The target is the Ufm1-specific protease from Ecdysozoa.

Target sequence: MQDGIDDNGWGCAYRSFQTIWSWFILNGYTEKPVPTHREIQQTLVDIGDKQAKFVGSRQWIGSTEISFVLNELLKKTVLFSFPELECRFIATNSGAEVVERARELQRHFETVGTPVMIGGNMLAHTILGVDFNENSGETKFLILDPHYTGSEDIKTIVSKGWCAWKPSTFWSTAHFYNMVLPQPPSNAI

Starting minibinder: SARRRRELMLQVAPLADRASFGSEDDNPAIVAGARELLESQSDDDDDLDDEIRNRLESLVERFQ

Predicted complex (target, then binder):
């Protein structure tokens, strides 16, 4: 980790935001650099979502904060001109329901393609892909290593070993999960 | 009503975040928030999405 922050236990969703932002850079939506944890916190304070003491704290963020920061920071880019970024939210009662939503996630990765933050059991993960086998019903999830801090494309991240395919049992059946799926407009072809 | 569904999901998402990232100290706020939304959506004029209703009811049941 090269940004100088030890975020173990609280920073997973900040790292997931940074991965999502890197996707926006690589896909031509913005040239603004990946924000730091502190810059993400400052944005939430600037828009009135958090009090000033939030900046520099070890407080977690969730799916709503990710959507707020994405919206605020993208408004100021010359490459991305629309009134508001839409985000989808998928709340599930358990890991079993995360698996039941796999077709919806697969469709997301096949069309929009943004990384997805999933939170549950006091942890955040970044889903980069879903592999649903229509014949067996088996589902695997491509999960980014929480220590990855780069801004490379998904194929490079996979080839360098920073992510792994996880089985459906990776998700706990005992915990509630929430997902945020950024929905930028598609590029015209 | 995709607009109405989106607006309601923005109210549900903070509760789902607390359920996902919070501690047991957050449980009363989760339950209270979920109950408030369920009560506000019980009139005859609303087509409350079944998924949203089930989510809110699950939040109450699991975090009370």
């Amino acid at each position: 980790m090269q940004d100088g922050i030890d975020d173990n236990g609280w920073g997973c969703a900040y790292r997931s935001f940074q991965t999502i932002w890197s996707w926006f850079i690589l896909n031509g939506y913005t040239e603004k650099p990946v924000p730091t944890h502190r810059e993400i916190q400052q944005t939430l304070v600037d828009i009135g979502d958090k009090q000033a003491k939030f900046v520099g704290s070890r407080q977690w963020i969730g799916s709503t904060e990710i959507s707020f920061v994405l919206n605020e920071l993208l408004k100021k880019t010359v490459l991305f001109s629309f009134p508001e970024l839409e985000c989808r939210f998928i709340a599930t009662n358990s890991g079993a329901e995360v698996v039941e939503r796999a077709r919806e996630l697969q469709r997301h990765f096949e069309t929009v393609g943004t990384p997805v933050m999933i939170g549950g059991n006091m942890l955040a993960h970044t889903i980069l892909g879903v592999d649903f086998n229509e014949n067996s019903g088996e589902t695997k999830f491509l999960i980014l290593d929480p220590h990855y801090t780069g801004s490379e494309d998904i194929k490079t991240i996979v080839s360098k070993g920073w992510c792994a395919w996880k089985p459906s049992t990776f998700w706990s059946t005992a915990h509630f999960y929430n997902m945020v799926l950024p929905q930028p407009p598609s590029n015209a072809i | 009503s995709a607009r109405r569904r989106r607006e309601l999901m923005l109210q549900v998402a903070p509760l789902a975040d607390r359920a996902s990232f919070g501690s047991e100290d957050d449980n009363p706020a989760i339950v209270a928030g979920a109950r408030e939304l369920l009560e506000s959506q019980s009139d005859d004029d609303d087509d409350l999405d079944d998924e949203i209703r089930n989510r809110l009811e699950s939040l109450v049941e699991r975090f009370q």

All structures and effects described here were computed, and none was measured in a lab.

## Mutant 1

The mutation p.Ser58Val, in the binder's third helix, greatly reduced predicted binding relative to the starting design. Serine had hydrogen-bonded to the target's Asn93, whereas valine could only rest against it. A branched, nonpolar group probably fitted poorly so close to that polar loop residue.

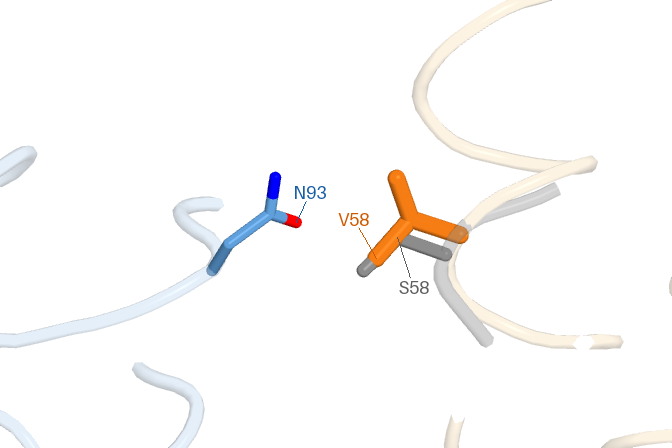
Close-up of p.Ser58Val beside target Asn93, with the old side chain gray, the new one orange and target residues blue. The close-ups each come from a single predicted structure, whose polar contacts are dashed; the text goes by what most predictions agree on, which may be fewer bonds.

## Mutant 2

Together, p.Arg18Gln, p.Phe21Tyr, p.Leu59Ala and p.Phe63Leu sharply reduced predicted binding. The binder's Phe21 had lain among target Trp60, Gly62, Met117, Gly119 and Ala124, and its Leu59 against target Phe176; the other two residues had only grazed the surface. The mutant could not be placed reliably, and no single mutation could be blamed.

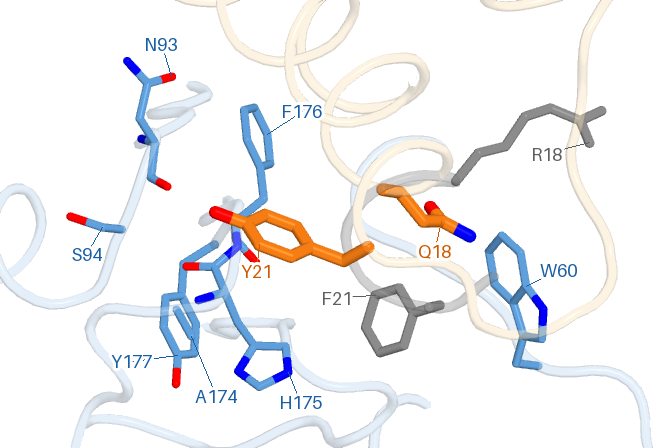
p.Phe21Tyr and p.Arg18Gln overlaid on the earlier pose, with target residues including Trp60 and Phe176.

## Mutant 3

With p.Pro14Arg, in the first helix, predicted binding improved. Proline had leaned on target Thr64. Arginine formed a salt bridge with target Asp49, despite the like charge of nearby Lys50, and the binder's Leu10 gained contact with target Phe68. The new charge pair, and perhaps a more regular helix without proline, seemed to outweigh some packing lost on target Phe89 and Phe176. This became the best design so far.

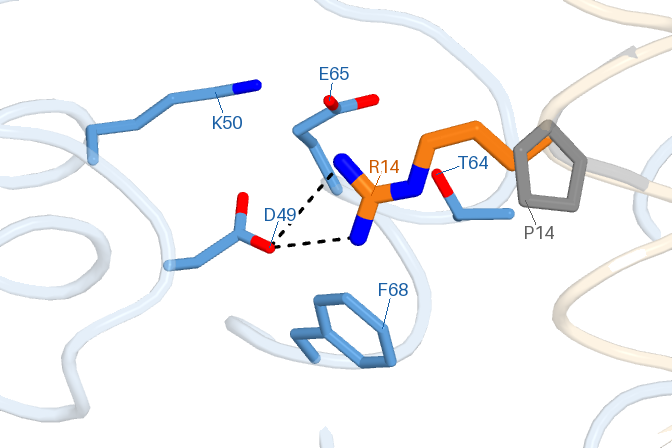
p.Pro14Arg near target Asp49, Lys50, Thr64, Glu65 and Phe68.

## Mutant 4

At the same position, p.Arg14Val reduced predicted binding. Valine gave up the bridge to target Asp49 and settled on Thr64, much as proline had. This suggested that arginine's reach and charge mattered beyond the removal of proline, and arginine stayed.

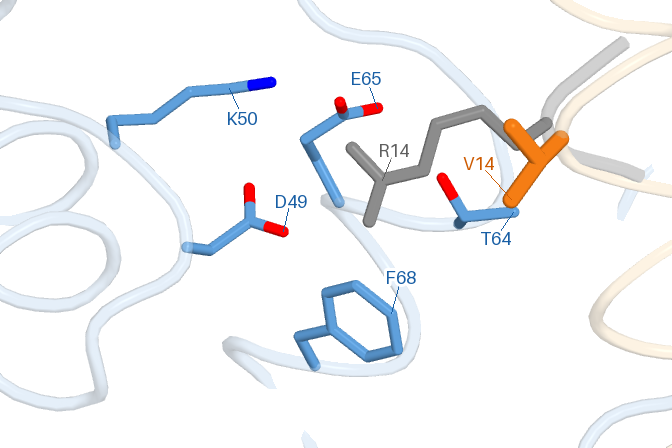
p.Arg14Val with target Asp49, Lys50 and Thr64.

## Mutant 5

Combining p.Arg14Lys, p.Ala19Val, p.Gly22Glu and p.Arg55Glu reduced predicted binding drastically. Lysine kept the charge that had paired with target Asp49, while valine enlarged a residue touching target Phe176 and glutamate replaced a loop glycine skirting target Trp60 and Met122. The charge near target Arg101 was also reversed. With no dependable model of the complex, the cause remained open.

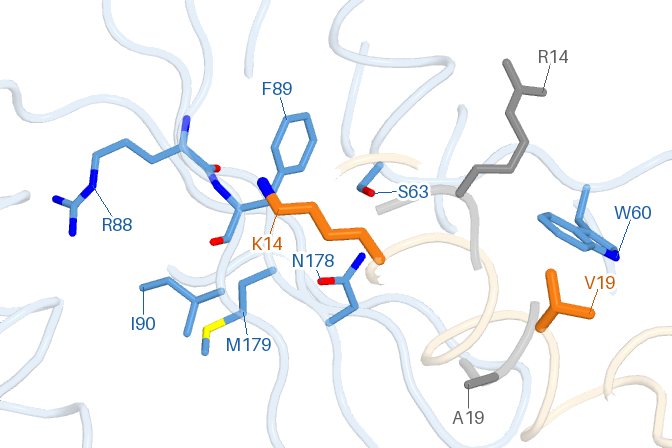
p.Arg14Lys and p.Ala19Val superposed on the earlier pose, with target residues including Trp60, Ser63 and Phe89.

## Mutant 6

The swap p.Phe21Met left predicted binding essentially unchanged. Methionine kept the contacts with target Trp60, Gly119 and Ala124 and reached Leu123, but lost Gly62, Met117 and Met122. The binder's Ser20 also lost hydrogen bonds to the target backbone. A flexible hydrophobic chain could apparently stand in for the ring, though phenylalanine was retained.

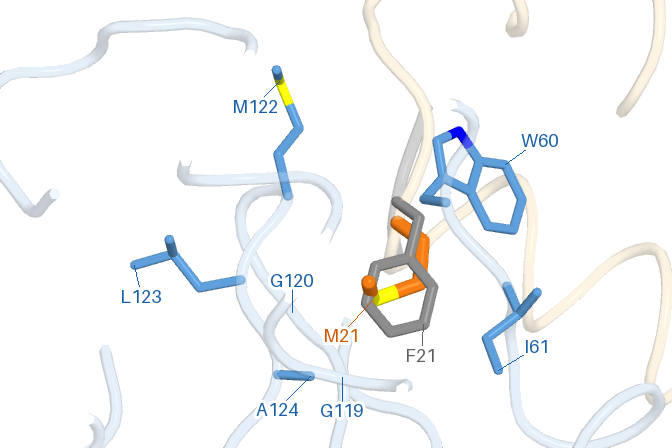
p.Phe21Met among target Trp60, Gly119, Met122, Leu123 and Ala124.

## Mutant 7

After p.Arg55Phe, predicted binding was about the same. Arginine had sat near the like-charged target Arg101, whereas phenylalanine lay on target Ala91, Thr92 and Phe176. That gain may have been offset by contacts lost at the binder's Ala16 and Ser20. The mutation was not kept.

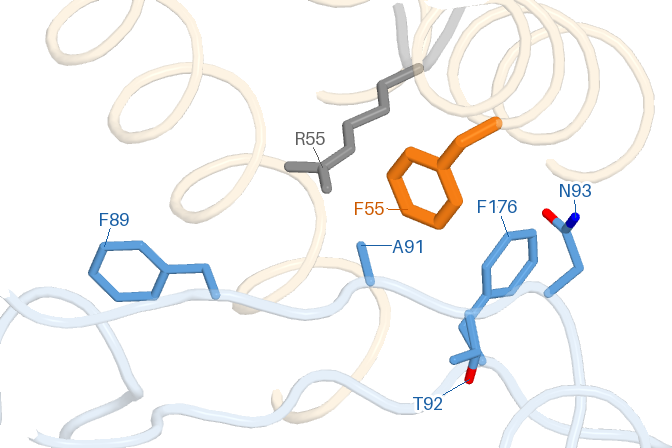
p.Arg55Phe beside target Ala91, Thr92 and Phe176.

## Mutant 8

The first-helix mutation p.Ser20Val improved predicted binding. Serine had hydrogen-bonded to the backbone of target Gly119 and Asn178. Valine instead nestled against target Gly119, Gly120, Phe176 and Tyr177, keeping a main-chain hydrogen bond to Met122. Filling this glycine and aromatic surface with a compact hydrophobic group was evidently worth more than the hydroxyl's bonds. Valine was carried forward alongside Arg14.

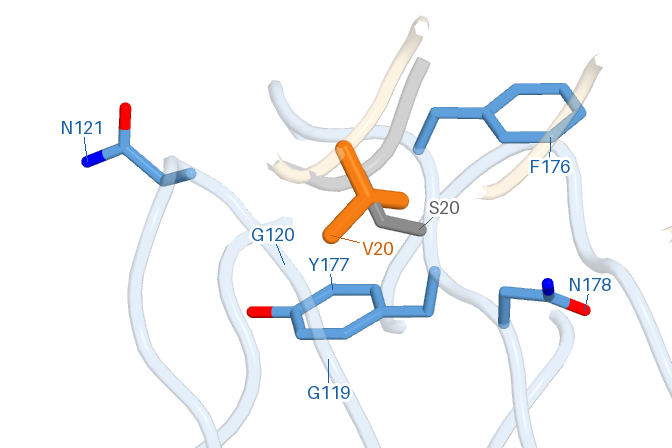
p.Ser20Val against target Gly119, Gly120, Phe176 and Tyr177.

## Mutant 9

Tested alone, p.Leu59Ala reduced predicted binding. Leucine had covered target Phe176 from the third helix, and alanine made no lasting contact with the target. A new hydrogen bond from the binder's Arg14 to target Thr64 apparently could not replace that hydrophobic packing, so leucine remained.

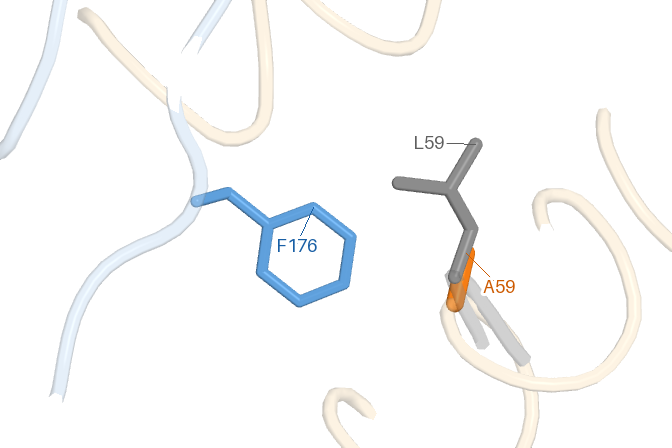
p.Leu59Ala opposite target Phe176.

## Mutant 10

The set p.Leu10Arg, p.Ala16Glu, p.Val20Arg and p.Phe21Tyr left predicted binding much reduced, with no trustworthy pose. Leu10 of the binder had packed against target Thr64, Phe68 and Phe89, Ala16 against target Asn178, and Val20 and Phe21 around target Gly119. Putting charges and a hydroxyl into these close-packed sites was plausibly costly, though their effects could not be separated.

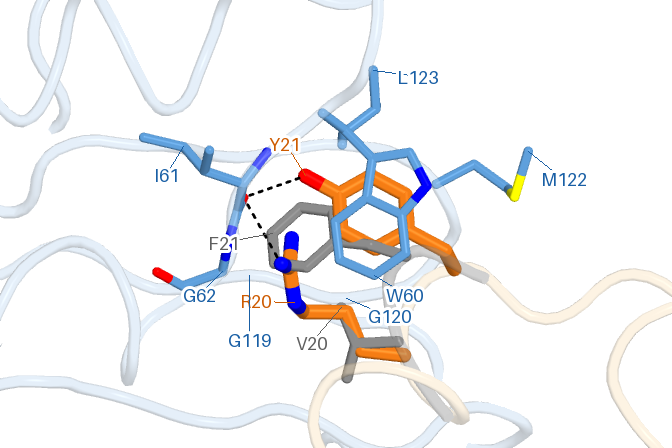
p.Phe21Tyr and p.Val20Arg near target Trp60, Gly119, Gly120 and Met122.

## Mutant 11

When p.Leu10Tyr, p.Ala19Met, p.Phe21Arg and p.Leu59Glu were combined, predicted binding was severely reduced. Two side chains grew, and charges replaced the hydrophobic groups facing target Trp60 and Phe176. Burying those charges may have been unfavorable, but the pose was too uncertain to tell.

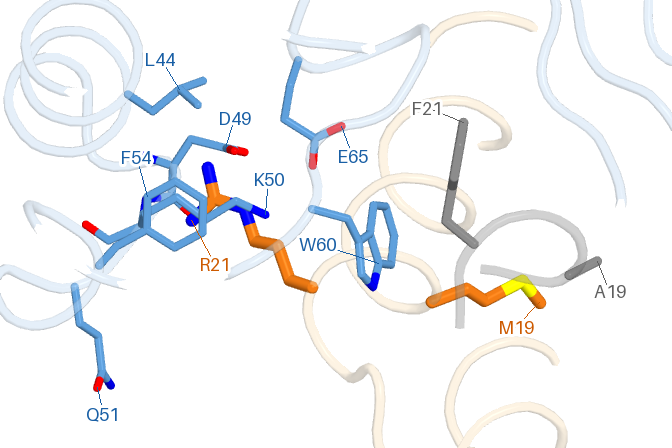
p.Phe21Arg and p.Ala19Met laid onto the earlier pose, with target residues including Asp49, Lys50 and Trp60.

## Mutant 12

Jointly, p.Ser42Ala, p.Arg55Val, p.Ser58Gly and p.Phe63Leu improved predicted binding. In the preceding model, the binder's Arg55 had bonded to target Ala91, Asn93 and Glu97 while lying near Arg101; valine simply touched Ala91. Glycine gave up serine's hydrogen bond to target Asn93, but the binder's Asn54 now bonded to both Asn93 and Glu97. Leucine reached target Phe176, which phenylalanine had not steadily done, and position 42 stayed clear of the target.

Smaller side chains may have let the third helix seat better. That would also suggest valine's bulk at position 58 had been a greater problem than the missing hydroxyl. No mutation could be credited individually, and all four entered the best design so far.

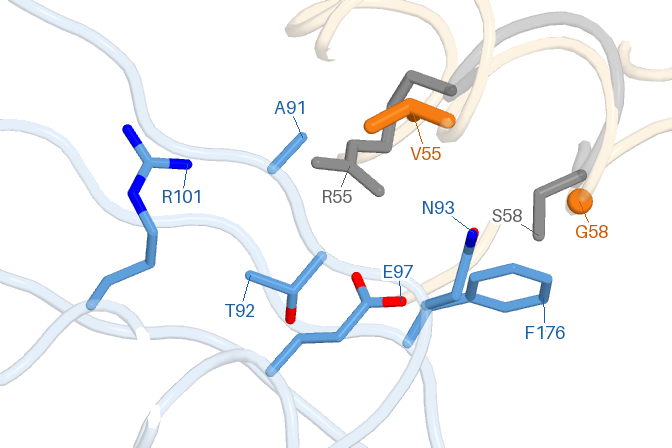
p.Arg55Val and p.Ser58Gly facing target Ala91, Asn93, Glu97, Arg101 and Phe176.

## Mutant 13

The charge reversal p.Arg4Glu left predicted binding effectively unchanged and was not adopted. Neither side chain, near the start of the first helix, engaged the target consistently.

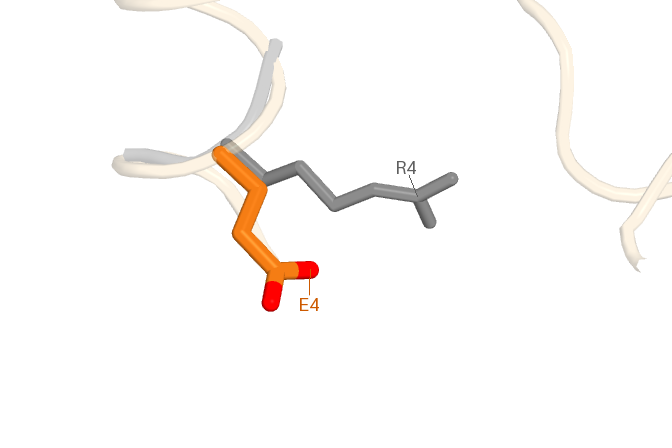
p.Arg4Glu, with no target residue near enough to be drawn.

## Mutant 14

With p.Arg62Glu, predicted binding hardly changed. Glutamate lost arginine's hydrogen bonds to the backbone of target Asn93 and Ala174 but still lay against Phe176. Those bonds therefore seemed to contribute little, although arginine was kept.

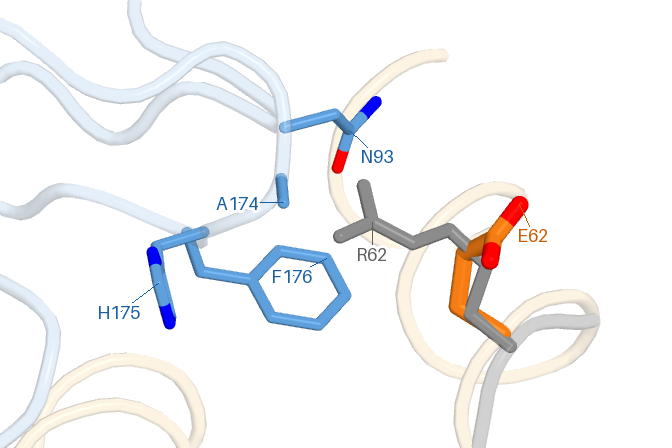
p.Arg62Glu near target Asn93, Ala174 and Phe176.

## Mutant 15

The combination p.Val20Ile, p.Phe21Asn, p.Leu59Glu and p.Arg62Lys strongly reduced predicted binding, and no convincing pose emerged. Isoleucine and lysine were conservative replacements. Likelier causes were asparagine in the hydrophobic site by target Trp60 and glutamate beside target Phe176, but neither was tested alone.

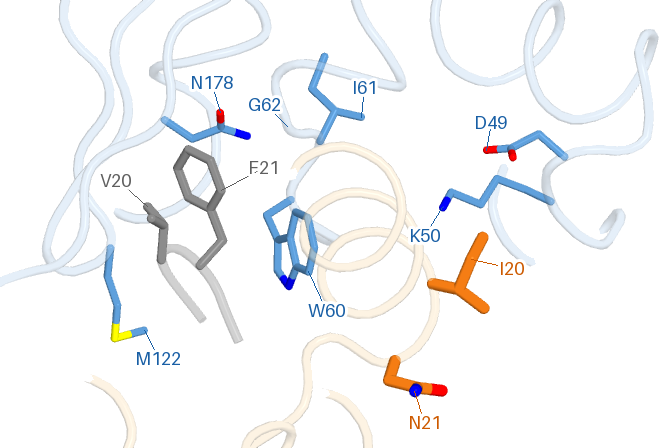
p.Phe21Asn and p.Val20Ile overlaid on the earlier pose, with target residues including Trp60, Gly62 and Met122.

## Mutant 16

In the second helix, p.Asn27Tyr made no appreciable difference to predicted binding. Like asparagine, the larger ring found no persistent partner on the target, and it was not retained.

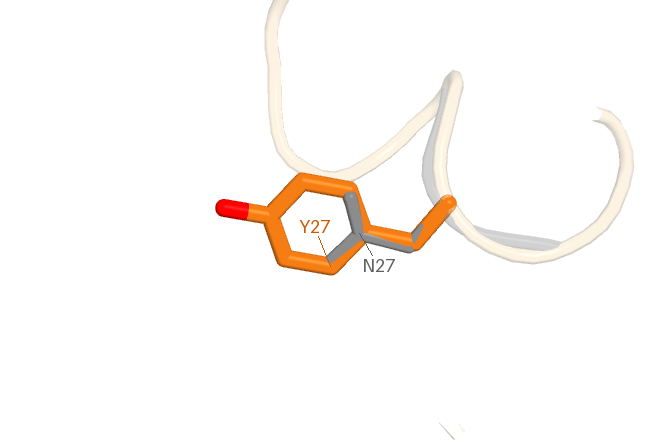
p.Asn27Tyr, with no target residue close enough to appear.

## Mutant 17

With p.Ala19Ser, p.Val20Phe, p.Asn54His and p.Gly58Ser, predicted binding was greatly reduced. Phenylalanine occupied valine's site but lost the main-chain bond to target Met122. Nearby, the binder's Phe21 lost target Met117 and Met122, and its Asp17 lost a hydrogen bond to target Thr64. Histidine still bonded to target Asn93 and Glu97, Ser58 pressed on target Asn93 and Phe176, and Ser19 only brushed Phe176. The large ring may have displaced the first helix, though the other mutations could have contributed.

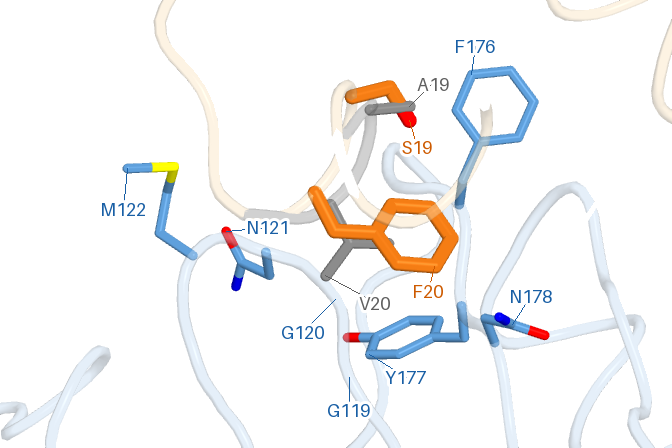
p.Val20Phe and p.Ala19Ser beside target Gly119, Gly120, Met122, Phe176 and Tyr177.

## What the target wants

Mutant 12 was the best design overall, with a confidently modelled interface and predicted binding far better than at the start. It carried p.Pro14Arg, p.Ser20Val, p.Ser42Ala, p.Arg55Val, p.Ser58Gly and p.Phe63Leu.

Final sequence: SARRRRELMLQVARLADRAVFGSEDDNPAIVAGARELLESQADDDDDLDDEIRNVLEGLVERLQ

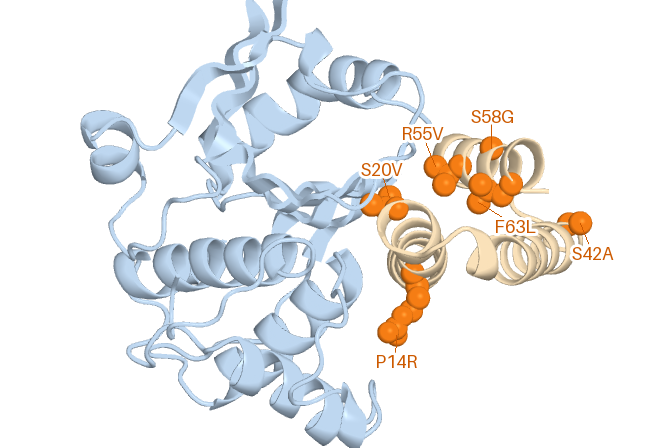
The final complex, with the target pale blue, the binder pale orange and side chains that differ from the start as orange spheres.

On the binder's first helix, the predictions favored arginine at 14 to reach target Asp49 and Glu65, compact valine at 20 against target Gly119 and Phe176, and phenylalanine or methionine at 21 beside target Trp60. Leu10 covered target Phe68 and Phe89, while Asp17 hydrogen-bonded to target Ser63, Thr64 and Asn178. Neither was changed alone, so their importance rested on modelled contacts.

On the third helix, the predictions favored leucine at 59 over target Phe176. They also favored, as a group, small residues at 55 and 58 and leucine at 63, with Asn54 bonding to target Asn93 and Glu97. Binder positions 4, 27 and 62 tolerated the substitutions tried.

The predictions argued against valine at 14 or 58 and against trimming Leu59 to alanine. Less certainly, because the evidence came from combined mutations, they disfavored large side chains at 20 and polar or charged ones at 10, 21 and 59.